The target is a bacterial four-helix bundle protein. Its binding site spans neighbouring helices, where hydrophobic side chains lie among charged and polar ones.

Target sequence: MANIEIMKQIIRSSGSVGANYIEANEALSKKDFAMRVKICRKEAKESRYWLKLIEVMGEDTEKRRQSLINEATELMKIFGSIVEKVK

The starting binder is an antibody Fv: VH: EVKLEESGGGLVQPGRSMKLSCVASGFTSDDPNINWVRQSPEKGLEWIAQINVLDGEVETYYSDSVKGRFTISRDDSKSSVYLQMKNLRSEDMGIYYCTWSEVTMENWGQGTSVTVSS VL: DVVMTQTPLSLPVSLGDQASISCRSSQSLLILFGFNNLHWYLQKPGQSPKLLIHRASNRASGVPDRFSGSGSGTDFTLKISRVEAEDLGVYFCSQSLQYPLTFGGGTKLELK

Modelled complex:
């Protein structure tokens, strides 16, 4: 039960990251683009936070949890680098 | 530009300890991702350890081959990262590089040689 | 662990040849937004590795445009359109998605 509810949070955060990146690519200025990418990084960080907190049952689900943590971490790094390059 | 200099390598007997240092200059990021990577003829390039800073949160990661024996640490006041290596084995022999990265390993030092011999 | 397999192990060329190096990962390196966590390095004799390509297809600063990377998921290729003497050395691919971080075994680009 707790795993299902927390996984719904993770899915929602991942979808929000996608939506914000699409909006960033349609930005009208460098400042607008940078702000939208910062939001993408923040959403990835939130997803990572929730993934680190969930308790999962079974080796396969734990492996998937760790894989998603790694993906969120890489997204944070990539978006951070993009923001630095735009400055 | 980022510049990295490793030091502390040399000859060491099996079972003994050694501490490597990496001094960095020219950092432009607040959240560095710093790795130690070693190179040997037998295993090629092998990632050893990472110290990662994400929004002030410090995390460390280790390869299974060194977990429990090696410790990565940092001293921001000296712009330095260290690799404390304990209970060295012949399999630990090689050239050790430190790397600095925002996303991947963009910057590499010149390496410091570690020889483990009786 | 993610296994990185490079082919060929040795690639003899003449200067001016086109060269192509393959890297295959045991797991997909593709994440959201189409990013691939696959990187290419060149190590010249007596030197440390140098980043050539990050995230499959992005040339690092100062890397000539005769170098190009392509591929996605598990299959990646590094191409050199016209090999120059300064391009000789050992090429490595690496992945940065899963711990432990892993490298390919290398491809030695050498003169015939």
């Amino acid at each position: 039960m707790a795993n299902i509810e927390i996984m719904k949070q993770i899915i929602r955060s991942s979808g929000s990251v996608g939506a914000n990146y699409i909006e960033a690519n349609e930005a009208l200025s460098k400042k607008d683009f940078a702000m939208r990418v910062k939001i993408c990084r923040k959403e990835a960080k939130e997803s990572r936070y929730w993934l680190k907190l969930i308790e999962v049952m079974g080796e396969d689900t734990e492996k998937r949890r760790q894989s998603l943590i790694n993906e969120a971490t890489e997204l944070m790094k990539i978006f951070g680098s993009i923001v630095e390059k735009v400055k | 530009e980022v510049k990295l200099e490793e030091s502390g390598g040399g000859l060491v007997q099996p079972g003994r300890s050694m501490k490597l240092s990496c001094v960095a200059s020219g950092f432009t990021s607040d959240d560095p991702n710093i790795n130690w990577v070693r190179q040997s003829p037998e295993k090629g390039l092998e990632w050893i350890a990472q110290i990662n800073v994400l929004d002030g949160e410090v995390e460390t990661y280790y390869s299974d081959s060194v977990k429990g024996r090696f410790t990565i640490s940092r001293d921001d006041s000296k712009s330095s990262v260290y690799l404390q290596m304990k209970n060295l084995r012949s399999e630990d022999m090689g050239i050790y590089y430190c790397t600095w990265s925002e996303v991947t390993m963009e910057n590499w030092g010149q390496g410091t040689s570690v020889t483990v011999s009786s | 662990d993610v296994v990185m397999t490079q082919t060929p192990l040795s690639l003899p060329v003449s200067l001016g040849d086109q060269a192509s190096i393959s890297c295959r990962s045991s797991q997909s390196l593709l994440i959201l937004f189409g990013f691939n966590n696959l990187h290419w390095y060149l190590q010249k004799p007596g030197q440390s590795p140098k980043l050539l390509i990050h995230r499959a297809s992005n040339r690092a600063s100062g890397v000539p445009d005769r170098f190009s990377g392509s591929g996605s998921g598990t299959d990646f290729t590094l191409k050199i359109s016209r090999v120059e003497a300064e391009d000789l050395g050992v090429y490595f691919c690496s992945q940065s998605l899963q711990y432990p971080l892993t490298f390919g075994g290398g491809t030695k680009l050498e003169l015939k």

Numbering runs sequentially along each chain, and binder residues are marked heavy or light. All structures here are computed, so every binding effect is a prediction rather than a measurement. Each candidate is compared with the parent, the best design so far.

## Candidate 1

Q: What is the net effect on binding of light p.Arg55Lys?

A: A predicted net loss, so the starting design remains the parent. In CDR-L2, light Arg55 rests against target Ile78. Lysine keeps the charge but lacks the broad guanidinium group, which may matter for packing. The candidate cannot be placed reliably on the target, so its contacts are unknown.

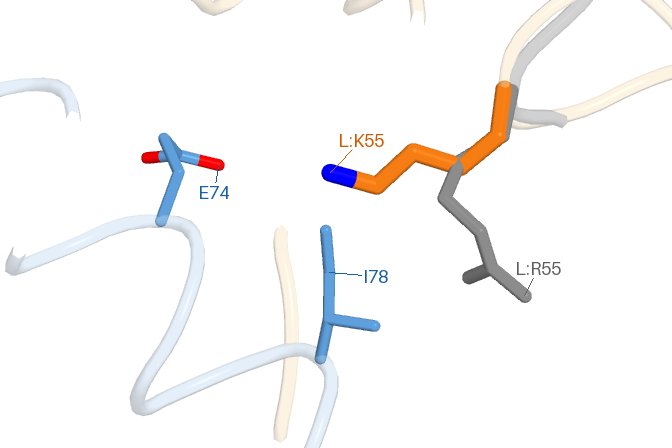
Light p.Arg55Lys overlaid on the parent's pose near target Glu74 and Ile78, with the old side chain gray, the new orange and target residues blue. Here and below, any dashes link polar atoms that lie close in one sampled model; the text goes by what most predictions agree on, which may be fewer bonds.

## Candidate 2

Q: Would I regret ordering heavy p.Asp55Tyr / light p.Phe33Pro?

A: Probably; predicted binding gets worse. Heavy Asp55 in CDR-H2 forms salt bridges with target Arg41 and Lys45, while light Phe33 in CDR-L1 covers target Val17, Gly18, Tyr21, Leu75 and Phe79. The replacements remove a charge and an aromatic ring together. No dependable pose emerges, and either could be responsible.

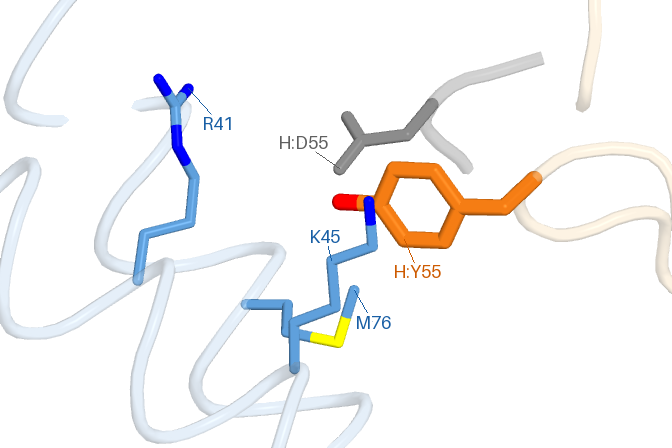
Heavy p.Asp55Tyr with target Arg41, Lys45 and Met76.

## Candidate 3

Q: Is heavy p.Gln50Glu affinity-enhancing, affinity-reducing or neutral?

A: Affinity-reducing, by prediction. Heavy Gln50 in CDR-H2 only grazes target Lys77. An acid near a lysine looks attractive, but a charge can be costly to bury. With the pose uncertain, that is only a guess.

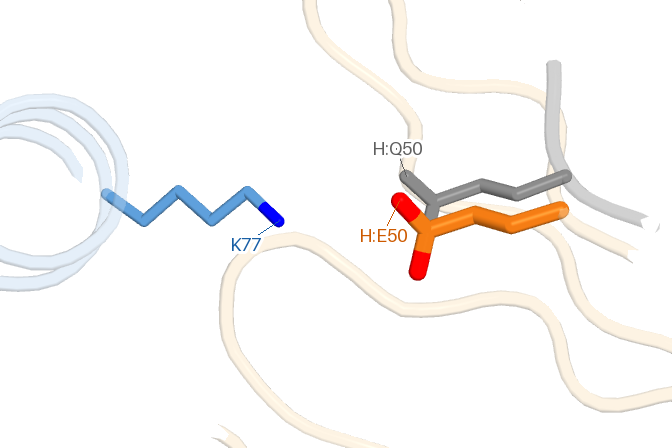
Heavy p.Gln50Glu with target Lys77.

## Candidate 4

Q: Is light p.Tyr99Leu expected to increase affinity?

A: No; a decrease is expected. Light Tyr99 in CDR-L3 just brushes target Asn70, and leucine removes its ring and hydroxyl. The candidate has no trustworthy placement, and so faint a contact does not explain the loss.

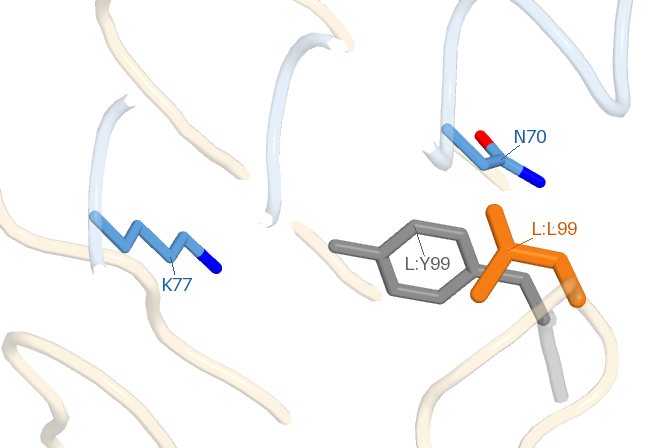
Light p.Tyr99Leu with target Asn70 and Lys77.

## Candidate 5

Q: What's the binding outcome of heavy p.Asp55Asn?

A: A predicted reduction, again with an unresolved pose. Asparagine has nearly the shape of aspartate but cannot form salt bridges with target Arg41 and Lys45. As tyrosine is also uncharged, the starting pose plausibly benefits from an acid here.

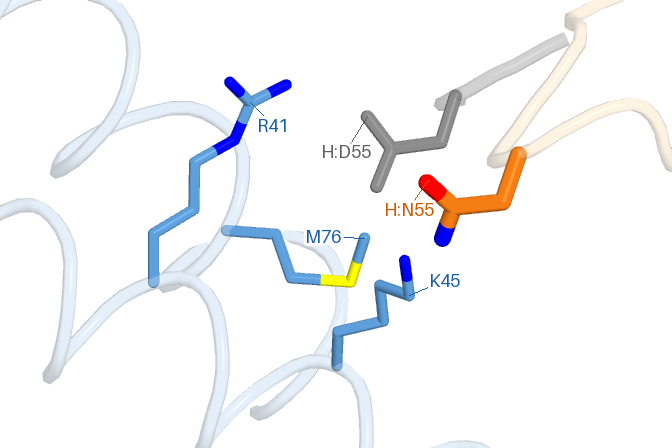
Heavy p.Asp55Asn with target Arg41, Lys45 and Met76.

## Candidate 6

Q: Tighter or looser binding after light p.Phe33Tyr?

A: Looser, as modelled. Tyrosine adds only a hydroxyl to the ring lying against target Val17, Leu75 and Phe79. This hydrophobic patch may have no room or partner for it, though no reliable pose is available to check.

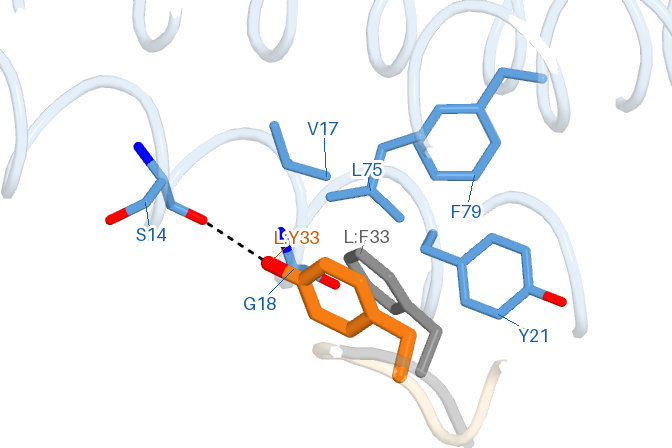
Light p.Phe33Tyr with target Val17, Tyr21, Leu75 and Phe79.

## Candidate 7

Q: What is the net effect of heavy p.Glu57Asp / light p.Ile31Thr?

A: A large predicted gain, making this the new parent. In CDR-H2, heavy Glu57 pairs with target Lys52, whereas the shorter aspartate pairs with both Arg48 and Lys52. In CDR-L1, light Ile31 lies against target Glu71 and Leu75; threonine touches Leu68 and Glu71 and hydrogen-bonds to the latter, as isoleucine's side chain cannot.

The binder also shifts. Heavy Asn52 gains hydrogen bonds to target Asn70 and Lys77, heavy Asp31 trades its salt bridge with target Arg41 for a backbone bond to Lys77, and heavy Asp55 leaves target Lys45. Neither replacement can be credited alone.

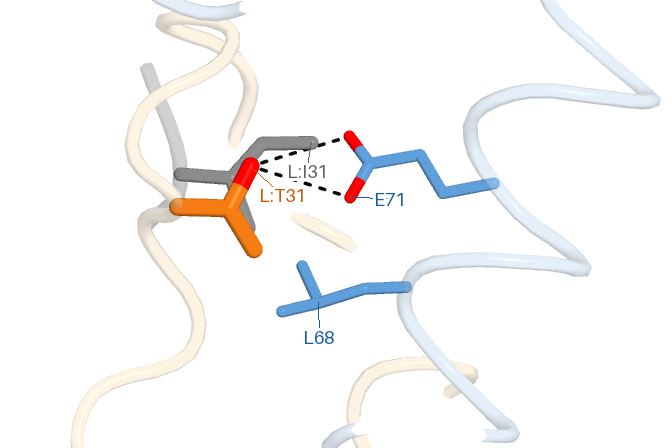
Light p.Ile31Thr with target Leu68 and Glu71, the old binder overlaid on the new pose.

## Candidate 8

Q: Would I regret ordering light p.Leu97Phe?

A: No, predicted binding improves greatly, and the replacement joins the parent. Light Leu97 in CDR-L3 leans on target Arg64 and makes a backbone hydrogen bond to Ser67. Phenylalanine keeps only the Arg64 contact. Light Gln98 now also presses against that arginine, while light Tyr99 loses a hydrogen bond to target Asn70. An aromatic face suits arginine's flat, charged group, which may help, but the contacts hardly explain so large a gain.

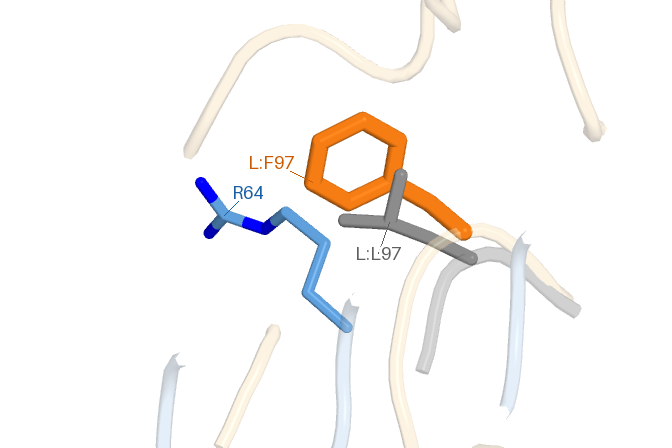
Light p.Leu97Phe with target Arg64.

## Candidate 9

Q: Does light p.Phe33Thr enhance affinity, reduce it or leave it unchanged?

A: It sharply reduces predicted affinity. In this parent, light Phe33 nestles among target Ser14, Val17, Ser47, Leu68, Glu71, Ala72 and Leu75, with a backbone hydrogen bond to Gly18. Threonine exchanges all this for hydrogen bonds to target Glu71. The binder moves, and heavy Asn33 loses its bond to target Glu74. The new polar contacts seem a poor substitute for a filled pocket.

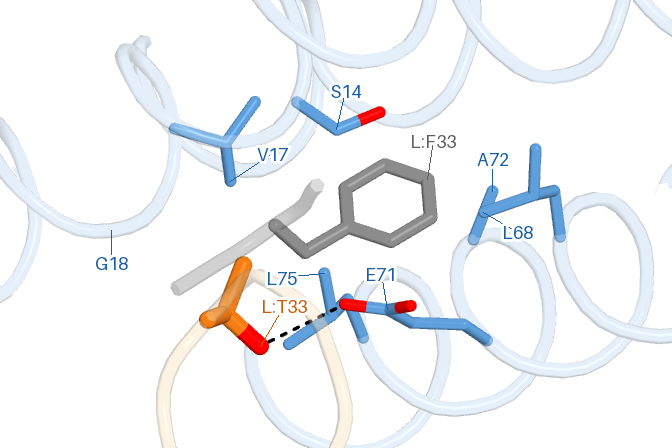
Light p.Phe33Thr with target Val17, Leu68, Glu71 and Leu75.

## Candidate 10

Q: Is light p.Phe33Val expected to increase affinity?

A: No; a large decrease is expected. Valine is hydrophobic, but of the ring's partners it reaches only target Val17 and Leu75, so hydrophobicity alone appears insufficient. As with threonine, the pose shifts and heavy Asp55 forms salt bridges with target Arg41 and Lys45, without rescuing the design.

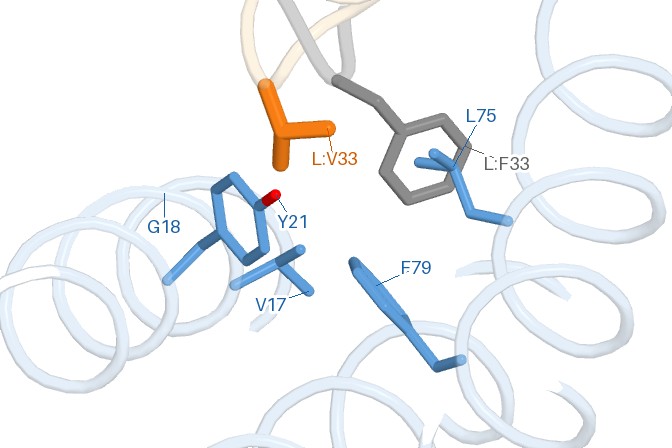
Light p.Phe33Val with target Val17, Gly18 and Leu75, the old binder overlaid on the new pose.

## Candidate 11

Q: What's the binding outcome of heavy p.Glu102Val?

A: A predicted improvement, carried into the parent. Heavy Glu102 in CDR-H3 lies against target Lys77 without forming a salt bridge. Valine keeps that contact and adds a backbone hydrogen bond to it. Heavy Gln50 gains a bond to target Asn70, while light Phe33 loses its backbone bond to target Gly18. A small nonpolar group may suit lysine's hydrocarbon stem better than an unpaired acid does.

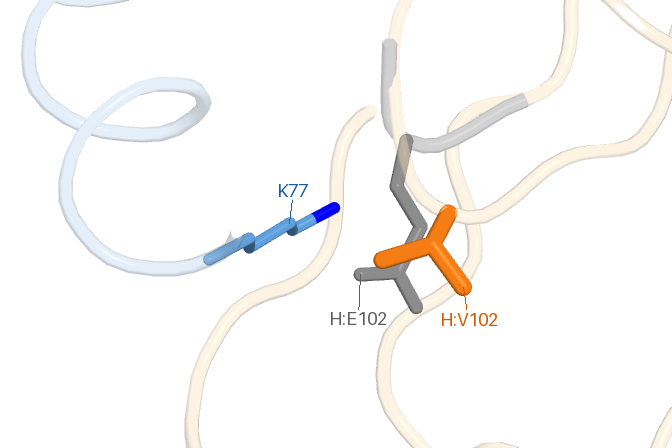
Heavy p.Glu102Val with target Lys77.

## Candidate 12

Q: Tighter or looser after light p.Phe33Met / light p.Tyr99Phe?

A: Much looser, by prediction. Methionine retains much of the pocket and restores the backbone bond to target Gly18, but misses Ser47 and Leu68. Light Phe99 keeps tyrosine's contacts with target Gln66, Ser67 and Asn70. Elsewhere, heavy Gln50 loses target Asn70 and light Gln98 loses target Lys63. A flexible chain may fill the pocket less well than a ring, but the missing hydroxyl could also contribute.

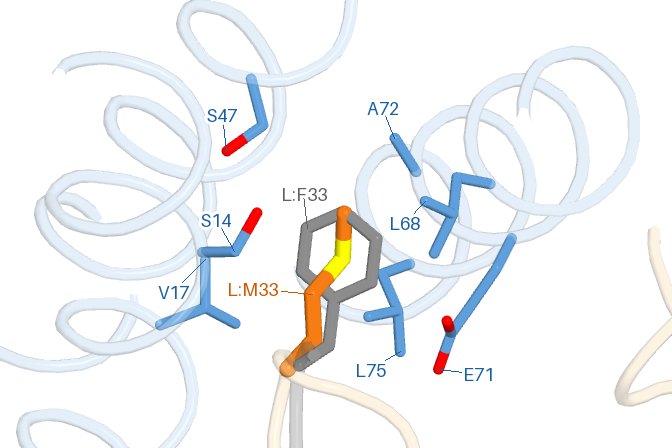
Light p.Phe33Met with target Val17, Ser47, Leu68 and Leu75.

## Candidate 13

Q: What is the net effect of heavy p.Val102Gly / light p.Phe33Leu?

A: A large predicted loss. Glycine keeps the backbone bond to target Lys77 but has no side chain to lay against it. Leucine reaches only target Val17 and Leu75. The pose shifts, and heavy Asn33, Gln50 and Asn52 lose hydrogen bonds to target Glu74 or Asn70. Both replacements remove packing, and their effects cannot be separated.

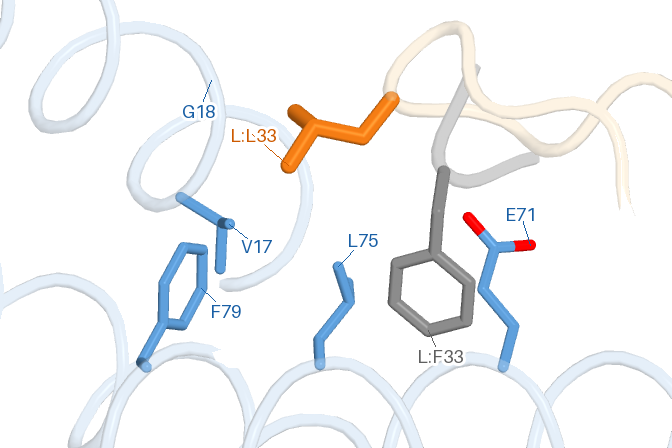
Light p.Phe33Leu with target Val17, Glu71 and Leu75, the old binder overlaid on the new pose.

## Candidate 14

Q: Would I regret ordering heavy p.Val103Ile?

A: Not really; predicted binding is about the same, and the parent keeps valine. At this CDR-H3 position, both side chains touch target Glu74, Lys77 and Ile78. The extra carbon seems to fit without finding a new partner.

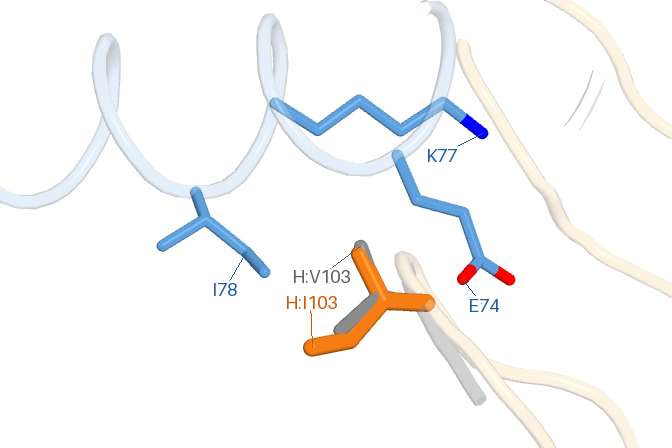
Heavy p.Val103Ile with target Glu74, Lys77 and Ile78.

## Candidate 15

Q: How would you classify the effect of heavy p.Asp57Asn on affinity?

A: Affinity-reducing, as computed. Heavy Asp57 forms salt bridges with target Arg48 and Lys52, whereas asparagine holds no lasting contact. Nearby, heavy Asn52 and Leu54 lose touch with target Lys77, and heavy Gln50 with target Asn70. Since the shape barely changes, the negative charge probably anchors this loop.

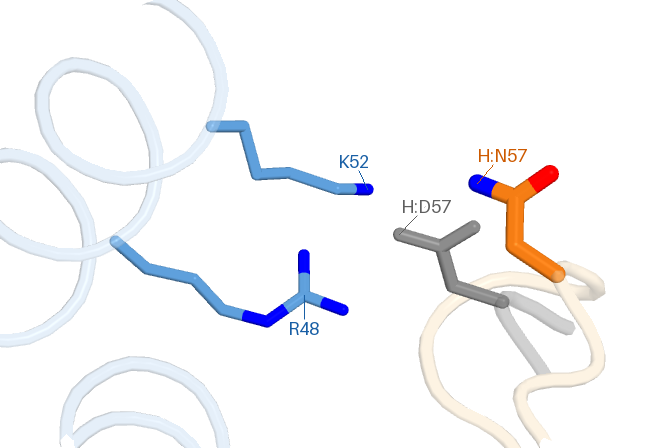
Heavy p.Asp57Asn with target Arg48 and Lys52.

## Candidate 16

Q: Is light p.Phe33Leu / light p.Gln98Ala expected to increase affinity?

A: No; a large decrease is expected. Leucine keeps only target Leu75 as a packing partner and makes a backbone bond to Glu71. Alanine gives up the contacts of light Gln98 with target Lys63 and Arg64, including a hydrogen bond to the arginine. The binder shifts, shedding heavy-chain bonds to target Asn70 and Glu74. This resembles the other leucine candidate, though neither tests leucine alone.

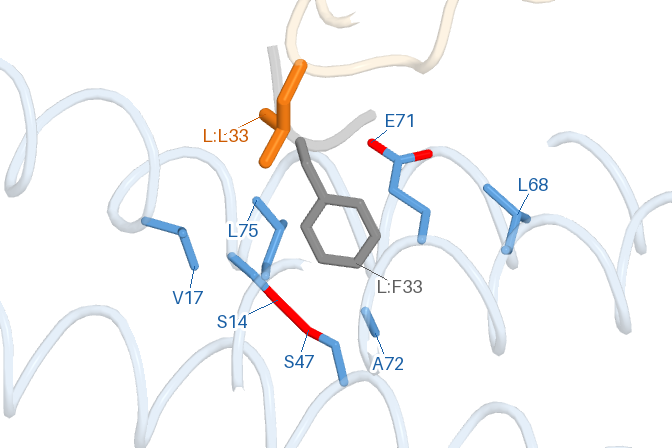
Light p.Phe33Leu with target Val17, Leu68, Glu71 and Leu75.

## Candidate 17

Q: What's the binding outcome of heavy p.Pro32Glu?

A: A predicted reduction. Heavy Pro32 in CDR-H1 scarcely meets target Lys77. Glutamate bonds to that lysine through its backbone, but forms no salt bridge. Meanwhile, heavy Val102 loses its own bond to target Lys77, heavy Gln50 loses target Asn70, and heavy Val103 loses target Glu74. Proline's rigidity may help hold the neighbouring loops in place.

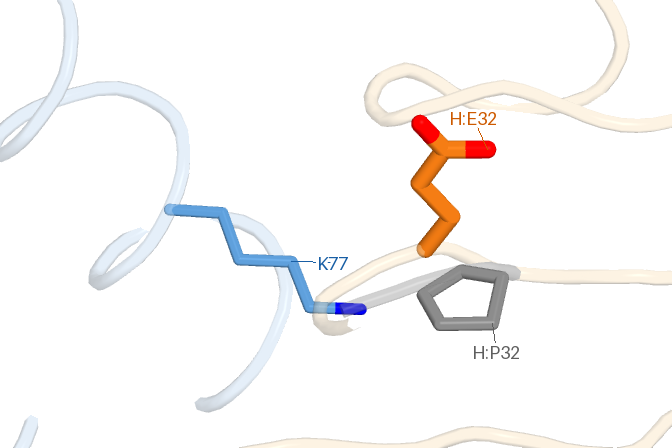
Heavy p.Pro32Glu with target Lys77.

## The resulting design

The best design is candidate 11, carrying heavy p.Glu57Asp / heavy p.Glu102Val / light p.Ile31Thr / light p.Leu97Phe. It is predicted to bind far better than the start, with a confidently modelled interface.

Its sequence: VH: EVKLEESGGGLVQPGRSMKLSCVASGFTSDDPNINWVRQSPEKGLEWIAQINVLDGDVETYYSDSVKGRFTISRDDSKSSVYLQMKNLRSEDMGIYYCTWSVVTMENWGQGTSVTVSS VL: DVVMTQTPLSLPVSLGDQASISCRSSQSLLTLFGFNNLHWYLQKPGQSPKLLIHRASNRASGVPDRFSGSGSGTDFTLKISRVEAEDLGVYFCSQSFQYPLTFGGGTKLELK

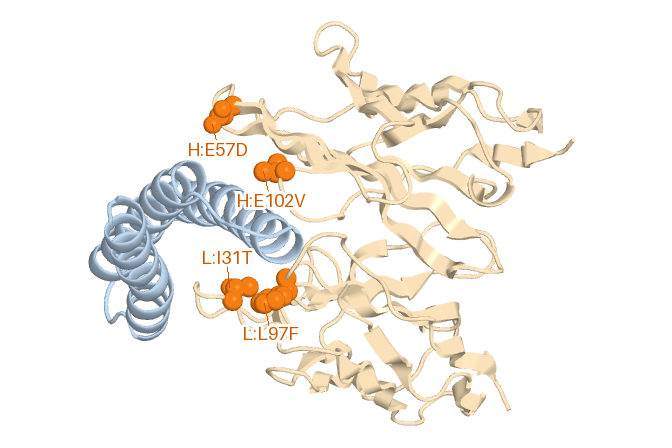
The final complex, with the target pale blue, the binder pale orange and side chains that differ from the start as orange spheres.

## What this target wants

The predictions favor phenylalanine at light 33, filling the pocket around target Val17, Leu68, Ala72 and Leu75. Beside it, they favor a hydrogen-bond donor such as light Thr31 for target Glu71, although that replacement is never tested alone. Target Arg64 suits an aromatic ring at light 97, supported by light Gln98, and target Arg48 and Lys52 suit the acids at heavy 57 and 59.

Around target Lys77 and Ile78, the preference is for modest hydrophobic side chains: valine at heavy 102, and valine or isoleucine at heavy 103. Heavy Asn33, Gln50 and Asn52 supply neutral hydrogen bonds to target Glu74, Asn70 and Lys77.

The predictions argue against shrinking or hydroxylating the ring at light 33, neutralizing heavy Asp57, and placing glutamate at heavy 32, 50 or 102 merely because target Lys77 is near. They also give no reason to chase salt bridges to target Arg41 and Lys45 at the expense of the pocket, since those bridges reappear in several much poorer candidates.